# Side-chain changes in a nanobody designed against a CRISPR-associated protein

Target, a CRISPR-associated protein from Campylobacterales (possibly a single domain): MSKNLHLLFNHKLTPEQENDAIKTLQVTDFIYLNDELQKIWSNVPSNEPDLKNYLNEIINHIKENVTKDDVVLIQGDFGATYMMVDLVRSLDGKAVYATTKRSVVEVMDGDKVNKQSVFRHEIFREYKTL

Starting nanobody (VHH): QVQLQESGGGLEQPGGSLRLSCATSGVISSIHRIGWYRQAPGKQRELVATFFRGDEINYADFVEGRFTISRDNAKNTVYLQMNGLRPEDTAVYYCHALPPRPSPYIYHAYWGQGTQVTVSS

The site combined a helical stretch of the target, carrying Pro15, Glu18, Asn19 and Ile22, with a strand and its flanking residues from Thr28 to Asp35. The nanobody met the helix with CDR1, CDR2 and several framework residues, while CDR3 ran alongside the strand, paired to it by backbone hydrogen bonds. Residues are numbered sequentially along each chain, not by an antibody scheme.

All structures and outcomes were computed predictions, and none was measured in a laboratory. Each variant was built on and compared with the baseline, the best design up to that point.

## 1. R33K+N58M

R33K+N58M was predicted to bind far more weakly than the starting design, which remained the baseline. In CDR1, Arg33 had formed a salt bridge with target Glu18 and a hydrogen bond to the backbone of target Pro15, while Asn58 of CDR2 rested against that proline. The variant could not be placed reliably on the target. Lysine keeps the charge but lacks arginine's broad array of hydrogen-bond donors, a possible cause that could not be separated from the effect of Met58.

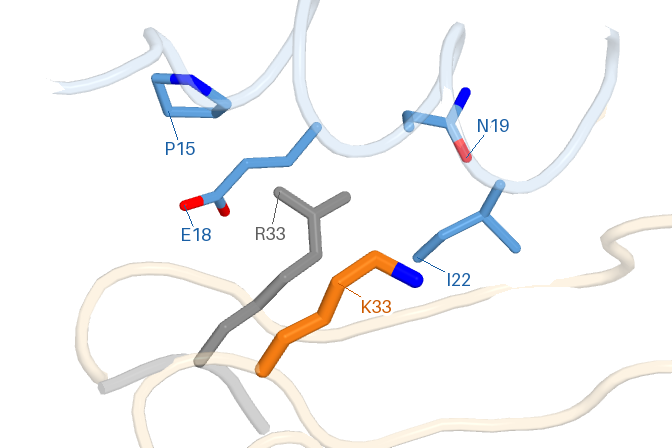
R33K is shown with the old side chain in gray, the new one in orange, and target Pro15, Glu18, Asn19 and Ile22 in blue. Each close-up shows one of several predicted models, with close polar atoms joined by dashes; the text goes by what most predictions agree on, which may be fewer bonds.

## 2. Y107R

Y107R ranked far lower and was discarded. Tyr107 of CDR3 had paired with the backbone of target Phe30 and lain against target Phe30 and Tyr32. With arginine, no dependable binding mode emerged, perhaps because a charged side chain suited this aromatic patch poorly.

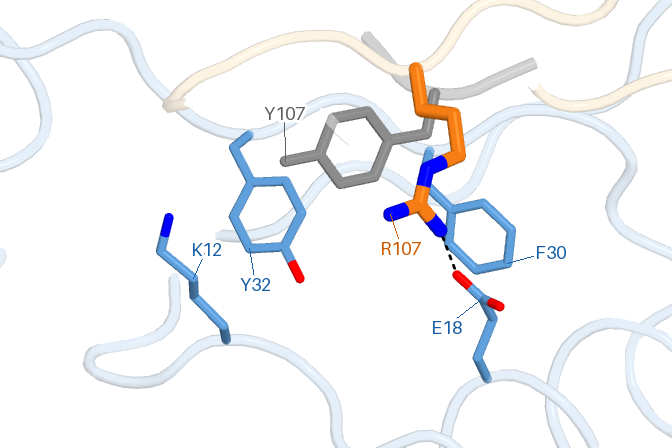
Y107R is shown with target Lys12, Glu18, Phe30 and Tyr32.

## 3. Y107L

Y107L was predicted to bind more tightly and became the baseline. Leu107 kept the backbone hydrogen bond and the packing with target Phe30 but no longer reached target Tyr32. Elsewhere, binder Phe52 gained contact with target Glu18. The smaller hydrophobic side chain may have fitted Phe30 more comfortably and let the nanobody settle against the helix.

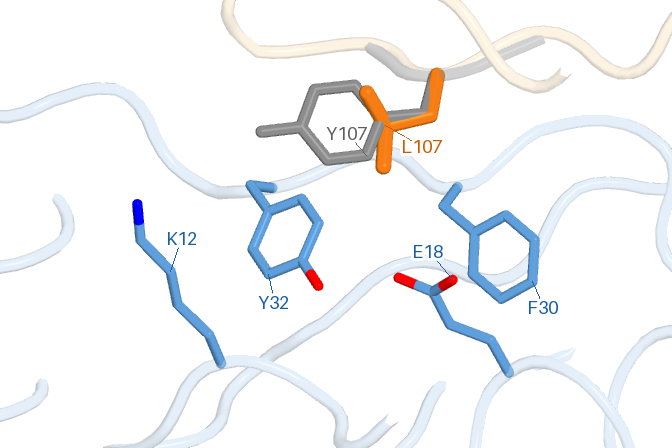
Y107L appears alongside target Lys12, Glu18, Phe30 and Tyr32.

## 4. R33L

R33L was a much poorer predicted binder and was not kept. Leucine's side chain can supply neither the salt bridge to target Glu18 nor the hydrogen bond to the target Pro15 backbone, and the modelled complex became uncertain. Because this change was made alone, it pointed to Arg33 as a polar anchor on the helix.

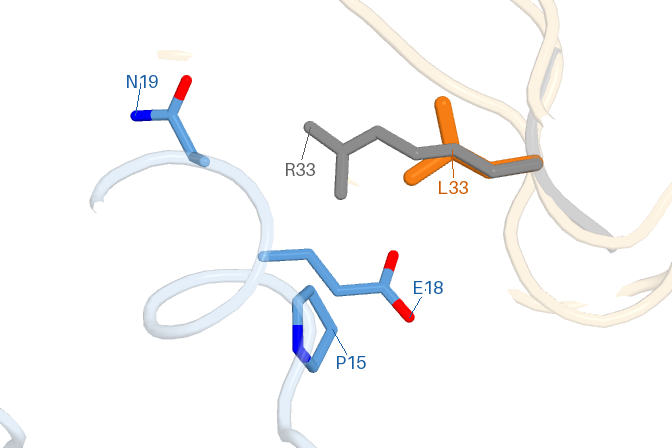
The R33L variant is laid onto the earlier design's pose, near target Pro15, Glu18 and Asn19.

## 5. G54T

G54T ranked about level with the baseline, so Gly54 stayed. Neither residue at this CDR2 position made a lasting contact with the target. Binder Asn58 lost its contact with target Pro15 at no evident cost, suggesting that this contact contributed little.

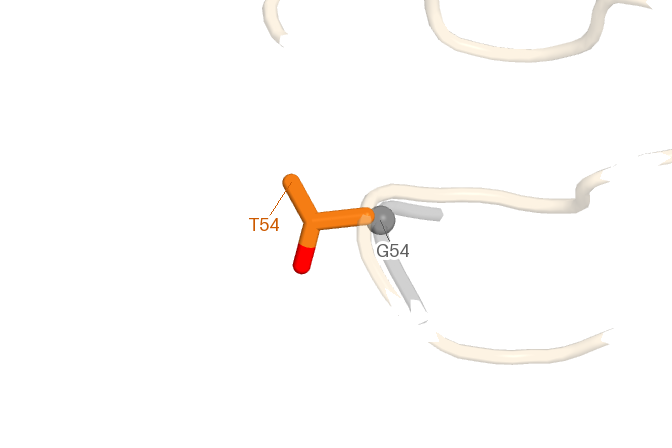
G54T is shown with no target residue close enough to be drawn.

## 6. N58F+L107W

N58F+L107W was predicted to impair binding severely, and the baseline stood. Binder Asn58 had touched target Pro15, and Leu107 had sat against target Phe30. With large aromatic groups at both positions, the nanobody had no well-defined placement. Crowding was plausible, but either change could have been responsible.

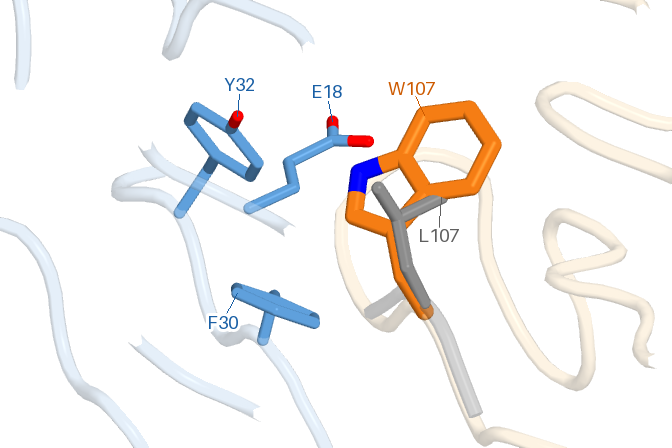
L107W is shown with target Glu18, Phe30 and Tyr32.

## 7. L107A+H108S

L107A+H108S ranked far lower and was set aside. In CDR3, Leu107 had covered target Phe30, while His108 had packed against and hydrogen-bonded to target Asp29. Shortening both side chains probably removed too much contact along the strand, although the predicted complex was too uncertain to show this.

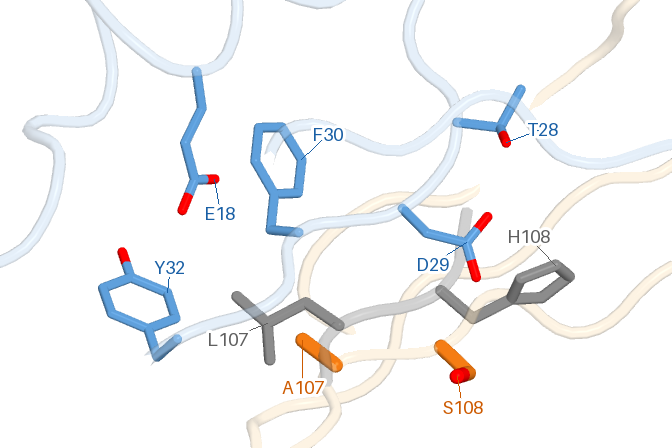
L107A+H108S appears with target Glu18, Thr28, Asp29, Phe30 and Tyr32.

## 8. R33T+Y105R

R33T+Y105R was predicted to bind much more weakly and was dropped. Tyr105 of CDR3 had paired with the backbone of target Tyr32, lain against target Asn34 and Asp35, and hydrogen-bonded to the latter. The variant yielded no trustworthy structure. Given the R33L result, losing the salt bridge to target Glu18 could have been enough, so the effect of Arg105 remained unknown.

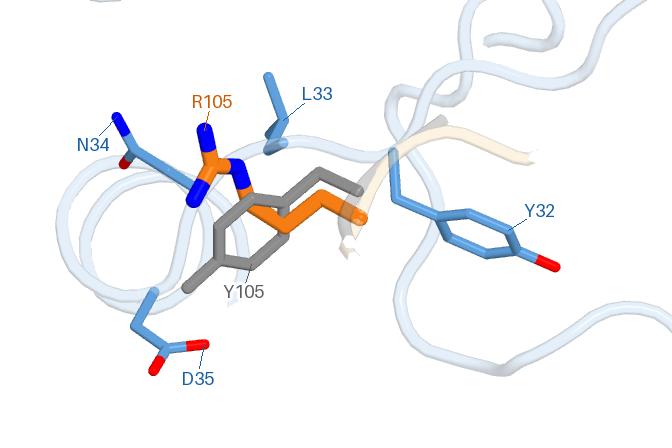
Y105R is shown with target Tyr32, Leu33, Asn34 and Asp35.

## 9. Y105N

Y105N left predicted binding essentially unchanged, and the baseline kept Tyr105. Asn105 preserved the backbone pairing with target Tyr32 and the contact with target Asn34. It gave up target Asp35 but packed against Tyr32 and made a further hydrogen bond to its backbone. These exchanges apparently balanced, indicating that an aromatic ring was dispensable here.

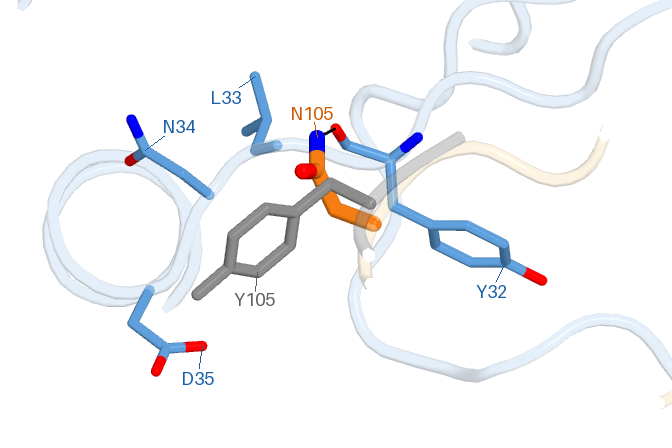
Y105N appears beside target Tyr32, Leu33, Asn34 and Asp35.

## 10. Y105I+A109V

Y105I+A109V was a far poorer predicted binder and was not carried forward. Both CDR3 positions kept their backbone pairing, but Ile105 lost the contacts with target Asp35. Where Ala109 had touched only target Thr28, valine also reached target Ile22 and Phe30. Binder His108 gained a hydrogen bond to the Thr28 backbone, while Leu107 lost its packing against Phe30. Valine may have displaced the leucine from that ring, though neither change was tested alone.

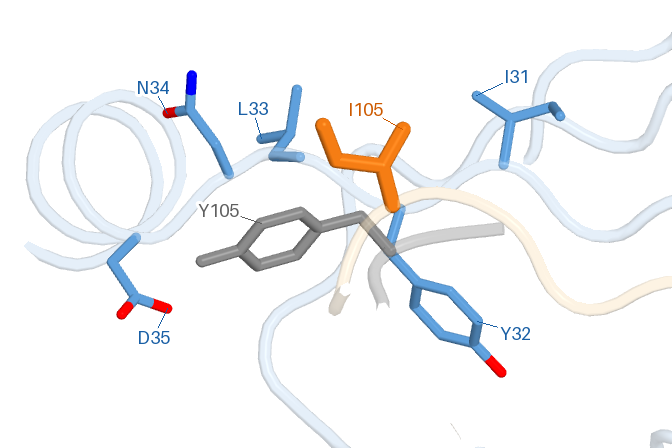
Y105I is shown with target Ile31, Tyr32, Leu33, Asn34 and Asp35.

## 11. H108Y

H108Y was predicted to impair binding greatly, leaving the baseline in place. His108 had lain against target Asp29 and hydrogen-bonded to it, whereas the tyrosine variant had no reliable orientation on the target. Tyrosine can also donate a hydrogen bond, but its greater length may have carried the donor past the aspartate.

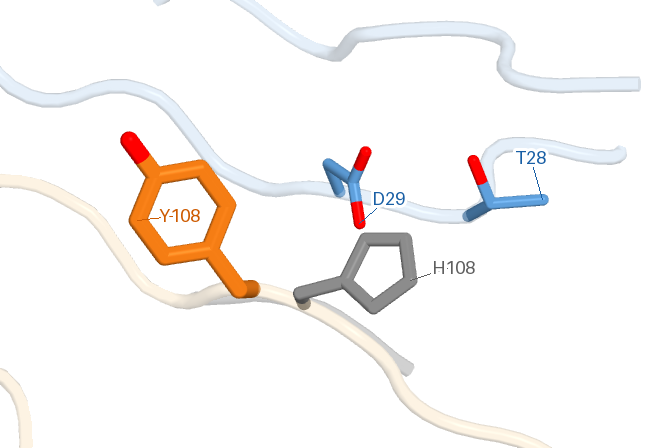
H108Y is shown next to target Thr28 and Asp29.

## 12. L107F

L107F ranked lower, so Leu107 was retained. Phe107 kept the backbone hydrogen bond with target Phe30, but its side chain leaned on target Tyr32 instead of Phe30. Together with the earlier gain from replacing tyrosine, this suggested that a good fit against Phe30 mattered more than reaching Tyr32.

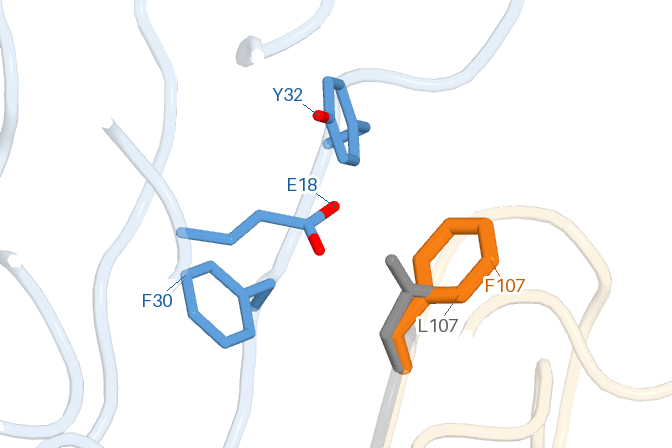
L107F appears with target Glu18, Phe30 and Tyr32.

## 13. R33W+L107M

R33W+L107M was predicted to bind far more weakly and was discarded. Tryptophan removed the positive charge facing target Glu18, and methionine put a more flexible chain at the position facing target Phe30. No convincing complex was obtained. Since the loss of Arg33 could have explained the result alone, the variant revealed little about Met107.

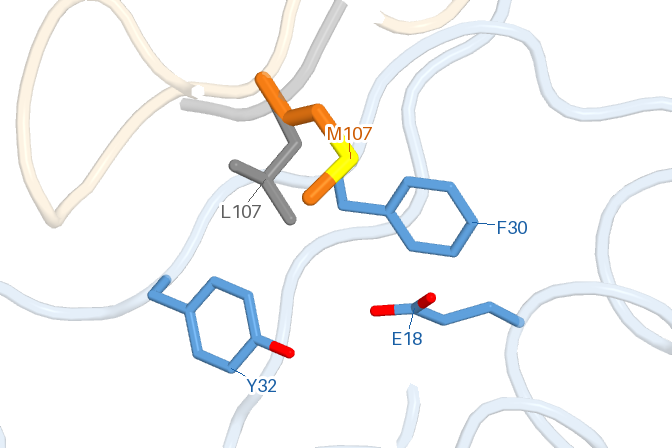
L107M is shown with target Glu18, Phe30 and Tyr32.

## 14. A109Y

A109Y ranked far below the baseline and was not adopted. Ala109 had sat against target Thr28 and paired with its backbone, but with tyrosine the nanobody's position was unresolved. Valine had already reached target Ile22 and Phe30 from here, so a much larger ring probably lacked room.

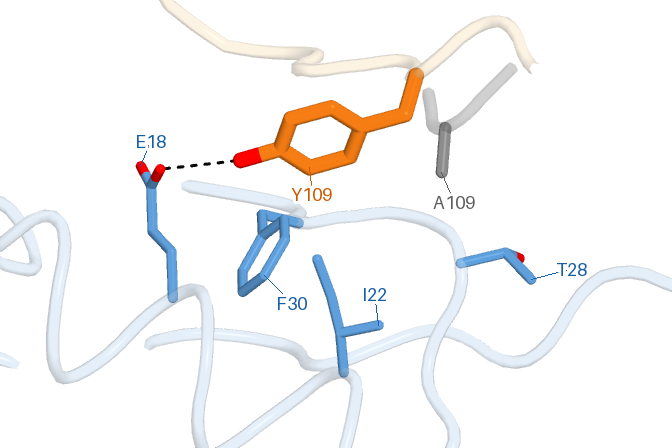
A109Y is shown among target Glu18, Ile22, Thr28 and Phe30.

## 15. L107I

L107I was a much poorer predicted binder, and the baseline was unchanged. Leucine's backbone pairing and packing with target Phe30 gave way to an uncertain arrangement, leaving no new contacts to explain the drop. The two residues are isomers, so shape was the likely cause: isoleucine branches closer to the backbone and may not have fitted the same space.

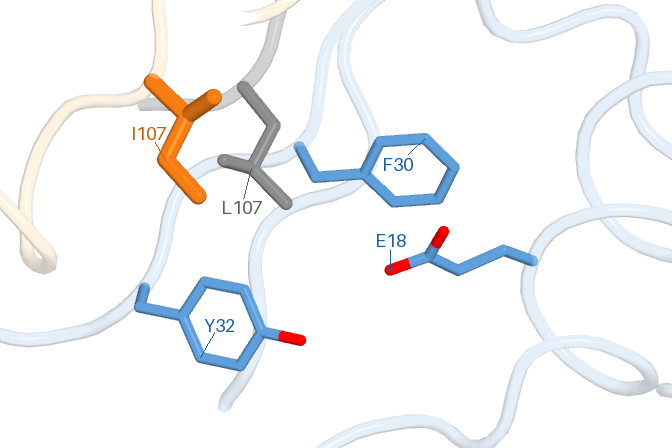
L107I appears near target Glu18, Phe30 and Tyr32.

## 16. F52L+N58D

F52L+N58D was predicted to improve binding and became the baseline. In CDR2, Phe52 had contacted target Pro15 and Glu18, whereas Leu52 touched only Pro15. Asn58 had also met Pro15, but Asp58 made no persistent target contact. The contacts did not explain the gain, and neither change could be credited separately.

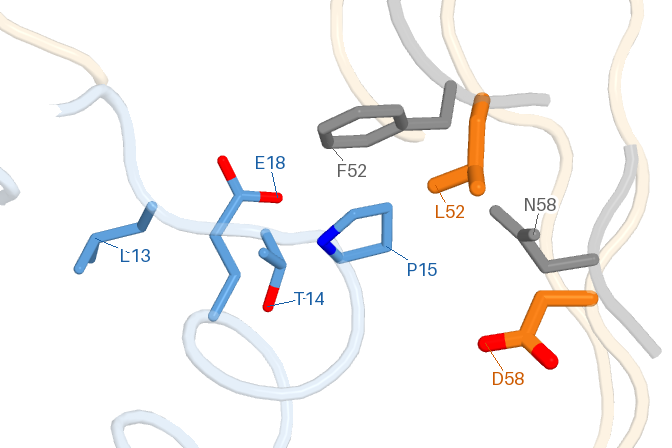
F52L+N58D is shown with target Leu13, Thr14, Pro15 and Glu18.

## The final design

The best design carried F52L+N58D+Y107L. It was predicted to bind more tightly than the starting nanobody, and its interface was modelled with confidence.

Final sequence: QVQLQESGGGLEQPGGSLRLSCATSGVISSIHRIGWYRQAPGKQRELVATFLRGDEIDYADFVEGRFTISRDNAKNTVYLQMNGLRPEDTAVYYCHALPPRPSPYILHAYWGQGTQVTVSS

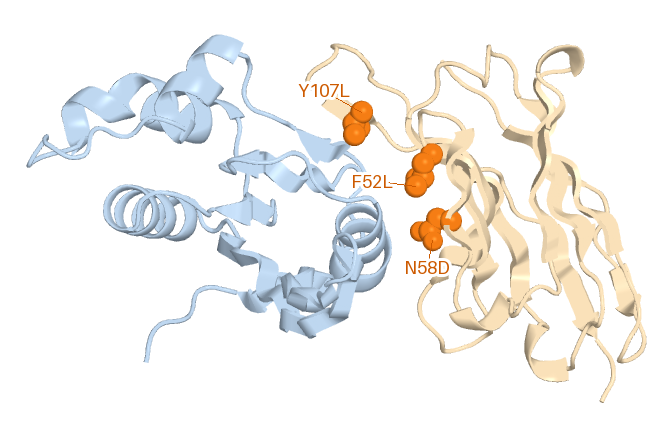
The whole final complex is shown with the target in pale blue, the binder in pale orange, and the side chains that differ from the start as orange spheres.

## What the predictions favored

At the target helix, the predictions favored arginine at binder position 33, bridging target Glu18 and the Pro15 backbone. Every variant lacking it ranked far lower, although only leucine was tested alone. Binder Leu52, against target Pro15, and Asp58 were favored as a pair. Binder His32, Tyr37, Leu47 and Trp111 also contacted the helix, and Leu98 and Ile106 the strand, but none of these was varied.

Along the target strand, the best design paired its backbone through binder positions 105, 107 and 109. Position 105 accepted tyrosine or asparagine, both able to form side-chain hydrogen bonds. Position 107 favored leucine against target Phe30, position 108 histidine against target Asp29, and position 109 the small alanine against target Thr28.

The predictions argued against removing Arg33, placing arginine, isoleucine or an aromatic ring at 107, or enlarging the side chains at 108 and 109. Close fit appeared to matter more than added bulk.